Mutating a minibinder against a Dyadobacter DUF7674 protein

A methionine sat in the middle of the binding site on the target, a DUF7674 domain-containing protein from Dyadobacter. It belonged to a hydrophobic helical patch with polar and charged residues around its edge, which a 69-residue minibinder covered with its second and third helices. All structures were modelled, and every effect on binding was a computational judgment of the predicted interface, with nothing measured.

Target sequence: MITQFQIIGLLKHELPKMNGKAYFSEIPRAFSSIHASIYCLSDFTRKNLESKHFKTARKCFALAEKIYLDGDIMVQLLIERVFIDSLILEKTIKGKNHLETLIPPVLQKIYLTHQEQISPSHT

Starting binder sequence: SREEVEAIKEEMIRLVDELLEEADDPMDKHVLELFKAAFRRVEDPEELRELVEDYRDFRDFVREKMRRQ

Folding the sequences together gives this model.
Amino acid sequence: MITQFQIIGLLKHELPKMNGKAYFSEIPRAFSSIHASIYCLSDFTRKNLESKHFKTARKCFALAEKIYLDGDIMVQLLIERVFIDSLILEKTIKGKNHLETLIPPVLQKIYLTHQEQISPSHT
Amino acid sequence: SREEVEAIKEEMIRLVDELLEEADDPMDKHVLELFKAAFRRVEDPEELRELVEDYRDFRDFVREKMRRQ
């Protein structure tokens, strides 16, 4: 099981180029730092999609899925409401079609549900 | 018991709402909203106990920040 205290270390190890020094606090009670690190992961994923660095973006999605599947309730909510929701809210013109293709199946249900709630316009 | 868990969840949500009224930092408010969602979702008494402990640690962090402002 991935605890909330292991998230920052995991991200630091797997994504060293994700430069979020303010987000990588080692203080156990710094839940705001854990929250910020998940936001940083979402931002890094989006920027790699926009830059067409799809291998890196795919790795980011795989990490988000692993964190979600192995996480406790708070960690799962961080993926649902920080990682996923910031991807929906901060979407750009570029990379939108790739976003929907690259989201892992476990997270895709969350994405579609939240997209409907946040951006209810339909064709 | 299930009734005791639900009563604790309702009390914790009320306490989170009280701290939301006090907090100024938008990021802290977002984390508090996550705690509310977690309290609504939790069913297991041991997970609830752990969640309460995590909340108390975060509450103390928020209040210490506000004391220094």

Each variant carried one mutation in the incumbent, the best binder up to that point.

The first mutation, E47S, shortened a glutamate on the binder's third helix that only grazed the target's Ile73. The variant scored far below the starting design. It could not be placed on the target with confidence. So faint a contact did not explain the loss, although the glutamate may have mattered through its charge or by stabilizing its helix.

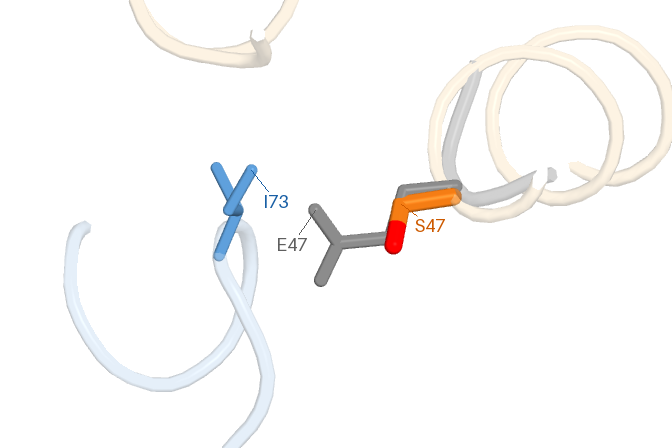
E47S near the target's Ile73, overlaid on the incumbent's pose, with the old side chain gray, the new one orange and target residues blue. Here and below, any dashes link polar atoms that lie close in one sampled model; only those that persist from model to model count as bonds in the text.

R41L replaced a second-helix arginine that lay against the target's Leu77, formed a salt bridge with Glu80 and sat near the like-charged Arg81. Predicted binding was much worse, and no reliable pose emerged. Leucine removed the possible repulsion but could not pair with Glu80, which suggested that the salt bridge mattered more.

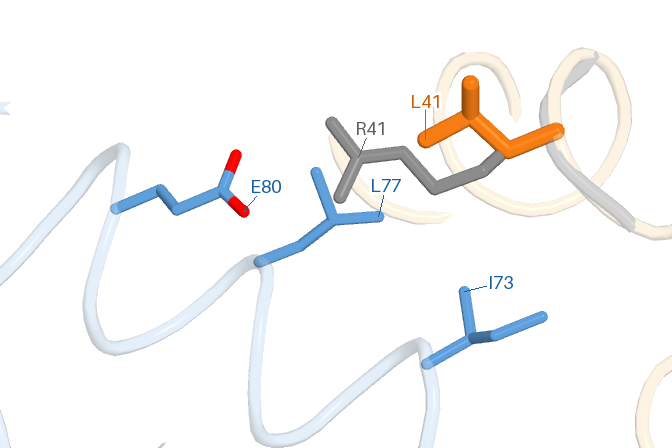
R41L overlaid on the incumbent's pose, with the target's Ile73, Leu77 and Glu80.

In D28S, serine replaced a second-helix aspartate that was hydrogen-bonded to the target's Ser32. This variant underperformed in silico. Ser28 kept no consistent contact, though the binder's Phe61 now met the target's Pro28. The short, neutral hydroxyl was probably a poor substitute for a carboxylate as a hydrogen-bond acceptor.

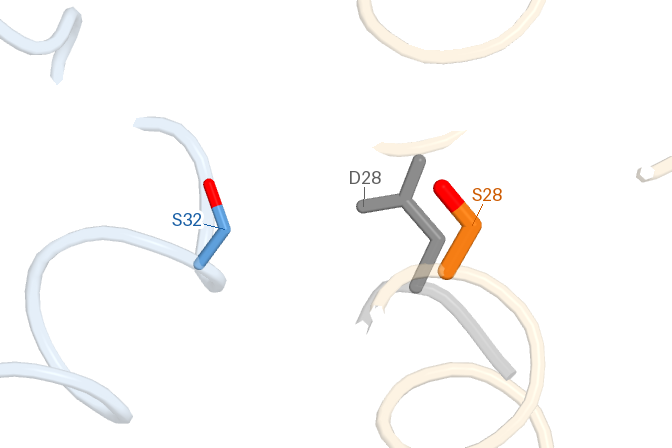
D28S and the target's Ser32.

E47M returned to the glutamate at the fringe of the target's Ile73. It scored below the incumbent, even though the methionine made real contact with Ile73. Since both serine and methionine lost ground, the negative charge may have been useful, but the contacts did not show how.

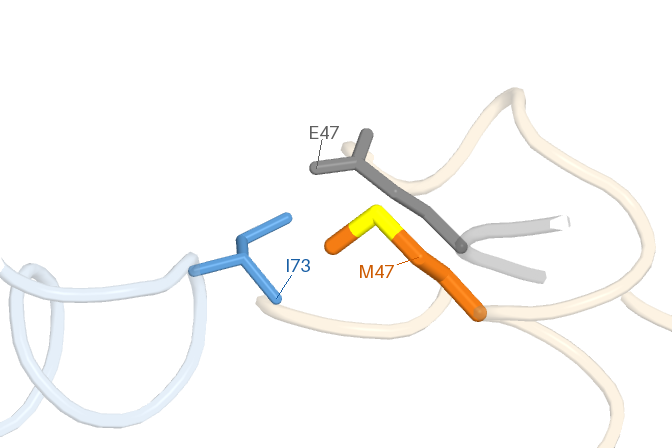
E47M beside the target's Ile73.

R41F put an aromatic ring in place of the arginine that touched the target's Leu77 and paired with Glu80. The variant underperformed badly in silico, and its position on the target was uncertain. Like leucine, phenylalanine offered hydrophobic surface without a charge, again pointing to the lost salt bridge.

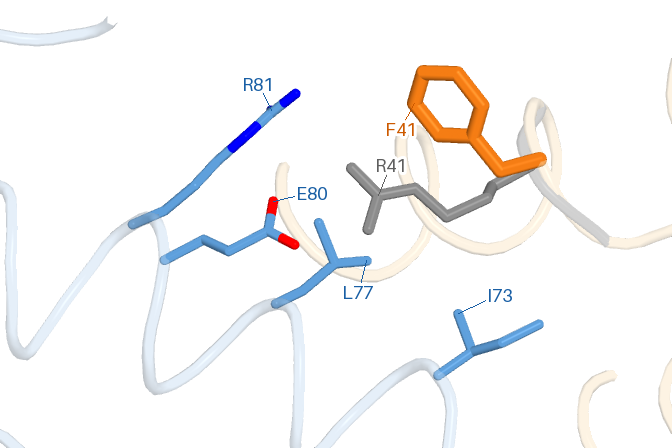
R41F overlaid on the incumbent's pose, with the target's Ile73, Leu77, Glu80 and Arg81.

A38V enlarged a second-helix alanine that rested on the target's Met74. It was predicted to bind far worse and yielded no trustworthy complex. The helices probably approached too closely here to admit two more methyl groups, and valine's branched side chain is also less suited to a helix.

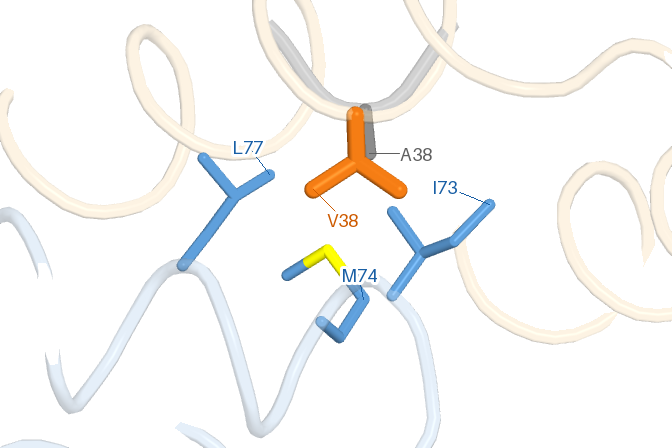
A38V overlaid on the incumbent's pose, with the target's Ile73, Met74 and Leu77.

F61R exchanged a third-helix phenylalanine, which just brushed the target's Ser32, for arginine. The variant scored about level with the incumbent and was not kept. Arg61 lay against the target's Ala30 in a loop, a peripheral contact that apparently added little.

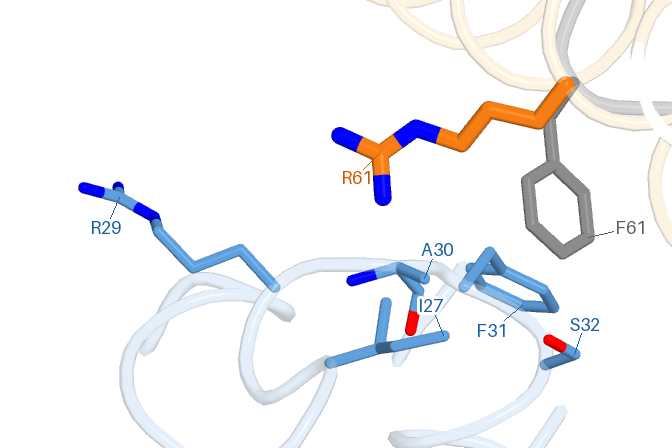
F61R with the target's Arg29, Ala30, Phe31 and Ser32.

E50K reversed the charge of a third-helix glutamate that had no persistent contact with the target. It scored above the starting design and became the incumbent. Lys50 formed a salt bridge with the target's Asp72, and the binder's Arg41 no longer sat close to the target's Arg81. Giving an acidic loop residue a positive partner was the likely source of the gain.

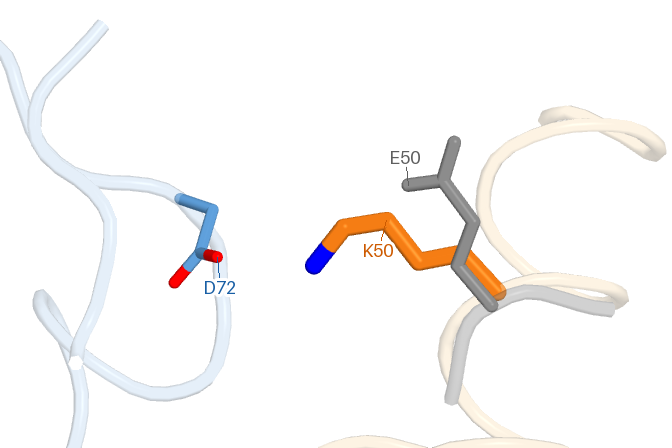
E50K and the target's Asp72.

F61L, made on the Lys50 design, put a smaller hydrophobic residue in place of the phenylalanine that skimmed the target's Ser32. Predicted binding was essentially unchanged, so phenylalanine stayed. Leu61 only just reached the target's Ala30. With aromatic, basic and aliphatic residues faring alike, this position seemed to contribute little.

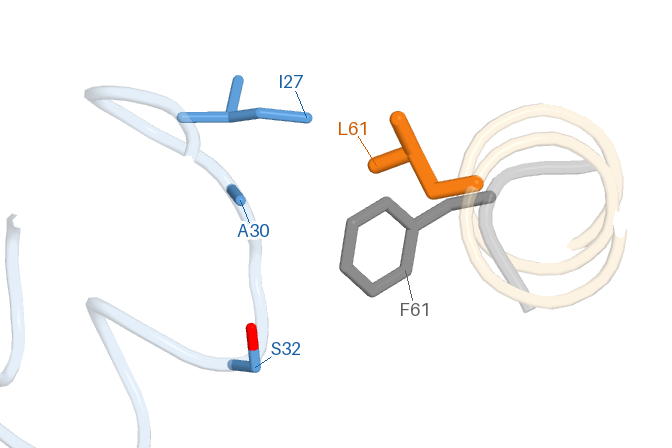
F61L with the target's Ile27, Ala30 and Ser32.

A37L extended a second-helix alanine that touched the target's Leu77. The variant outperformed the incumbent in silico and replaced it. Leu37 contacted both Leu77 and Arg81 of the target. Elsewhere, the binder's Met27 picked up the target's Ser32 and Ala36, and the binder's Ala38 met Ile73. Unlike its neighbor at 38, position 37 apparently had room for a larger side chain, which could bury more nonpolar surface and settle the helix more snugly.

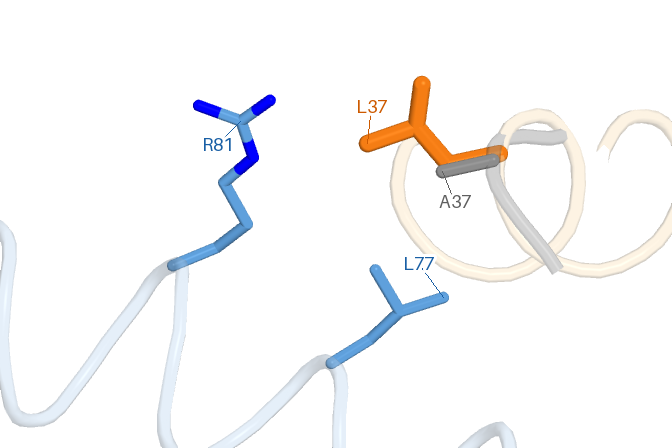
A37L with the target's Leu77 and Arg81.

V31M lengthened a second-helix valine that nestled against the target's Phe31 and His35. It scored neither clearly above nor below the incumbent and was set aside. Methionine touched the same two residues, so its extra length seemed to find nothing new to hold.

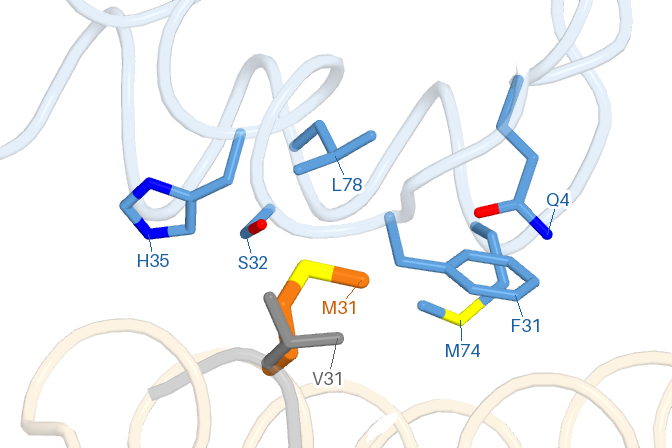
V31M among the target's Phe31, Ser32, His35, Met74 and Leu78.

L34F introduced a ring where a second-helix leucine met the target's Leu78 and Arg81. This variant scored far below the incumbent, with no dependable binding pose. The position faced the middle of the site, where a broad, rigid side chain may have kept the surfaces from closing.

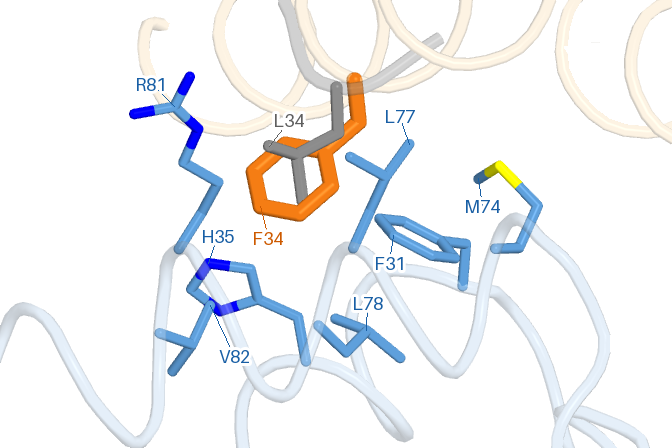
L34F overlaid on the incumbent's pose, with the target's His35, Met74, Leu77, Leu78 and Arg81.

K50E restored glutamate in place of the lysine paired with the target's Asp72, now with Leu37 present in the binder. It was predicted to bind worse, and lysine was retained. Glu50 again found no steady partner. The reversal supported the inference that the salt bridge helped, and suggested it still did after the packing had changed.

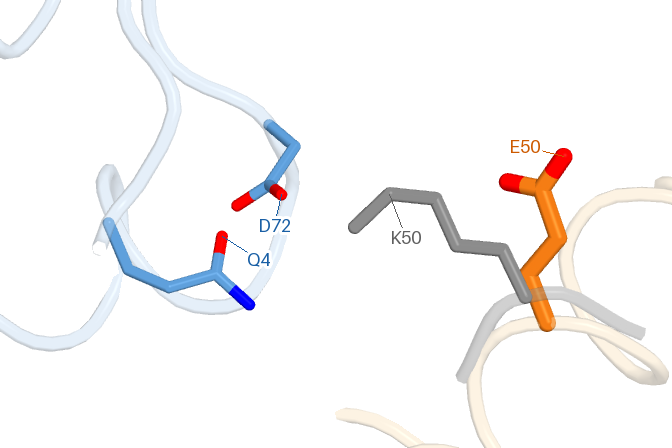
K50E with the target's Gln4 and Asp72.

M27I altered a methionine near the start of the second helix that contacted the target's Ser32, His35 and Ala36. The variant was predicted to bind better and became the incumbent. The binder's Ile27 kept Ser32 and His35 but lost Ala36, so the contacts did not account for the gain. A compact, less flexible side chain may have paid a smaller entropic cost on binding.

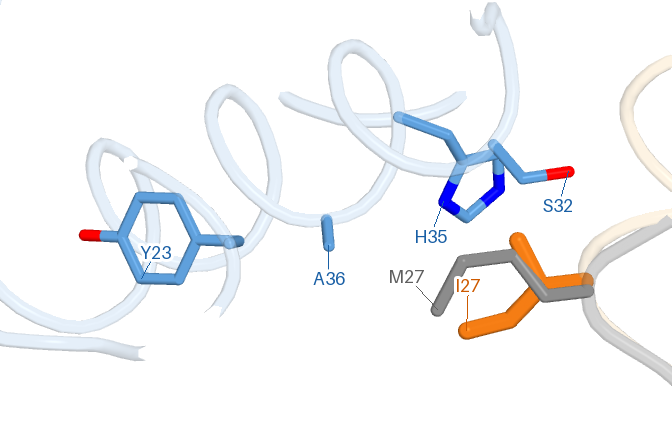
M27I with the target's Tyr23, Ser32, His35 and Ala36.

D28Q put a longer, neutral amide in place of the aspartate hydrogen-bonded to the target's Ser32. It scored below the incumbent. Gln28 made only glancing contact with Ser32, and the binder's Asp54 lost its packing against the target's Phe31. Both a shorter and a longer polar residue had now lost the hydrogen bond, suggesting that it needed aspartate's reach, its charge or both.

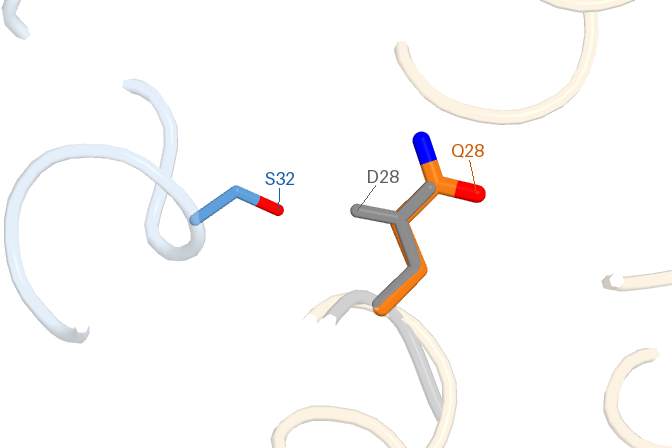
D28Q and the target's Ser32.

L34M placed a flexible chain where the leucine touched the target's Leu78 and Arg81. The variant performed about the same in silico and was not adopted. Met34 kept both contacts and added the target's Leu77 and Val82, while the binder's His30 reached Arg81. Methionine could presumably bend into a space that phenylalanine could not fit, but touching more residues brought no predicted benefit.

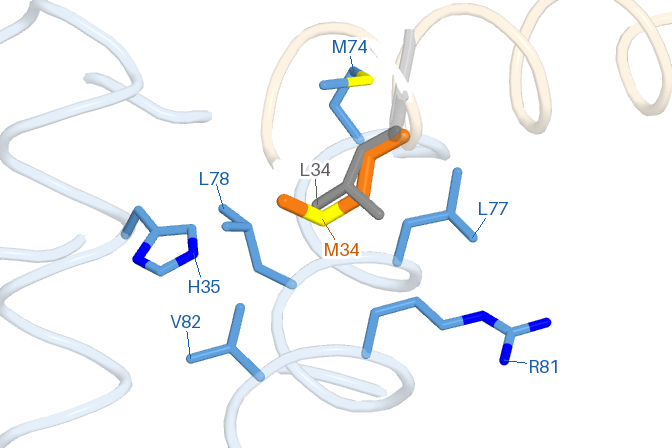
L34M among the target's His35, Leu77, Leu78, Arg81 and Val82.

The best design overall carried E50K, A37L and M27I. It scored far above the starting binder, and its interface was predicted with confidence.

Final binder sequence: SREEVEAIKEEMIRLVDELLEEADDPIDKHVLELFKLAFRRVEDPEELRKLVEDYRDFRDFVREKMRRQ

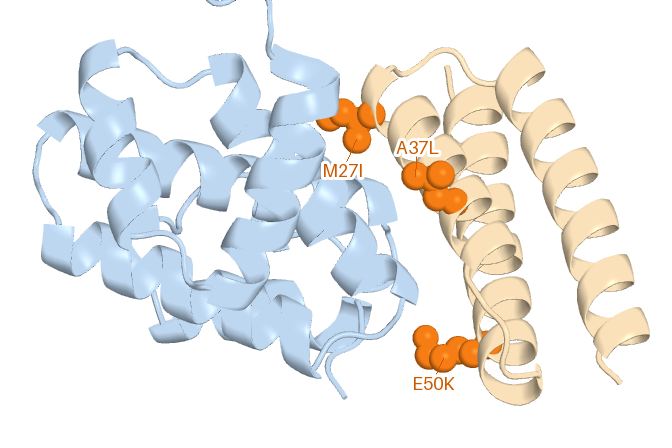
The final complex, with the target pale blue, the binder pale orange and the side chains that differ from the start as orange spheres.

Against this target, the predictions favored a closely fitted hydrophobic helix face. On the binder, that meant valine or methionine at 31 against the target's Phe31 and His35, leucine or methionine at 34 against Leu78 and Arg81, leucine at 37 over Leu77, and a small alanine at 38 by Ile73. Isoleucine was preferred to methionine at 27, beside the target's Ser32 and His35. The binder's Phe35, Leu51 and Phe58 completed the cover over the target's Ile73, Met74 and Phe31, and its His30 and Asp54 hydrogen-bonded to the target's His35 and Gln4, though none of these five was varied.

Around the edge, the predictions favored specific polar partners: the binder's Arg41 for the target's Glu80, Lys50 for Asp72, and Asp28 for Ser32. They also favored keeping the binder's Glu47 despite its slight contact, while position 61 was tolerant. The changes they disfavored were a ring at 34, a bulkier branched residue at 38, an acid at 50, and neutral replacements at 28, 41 or 47.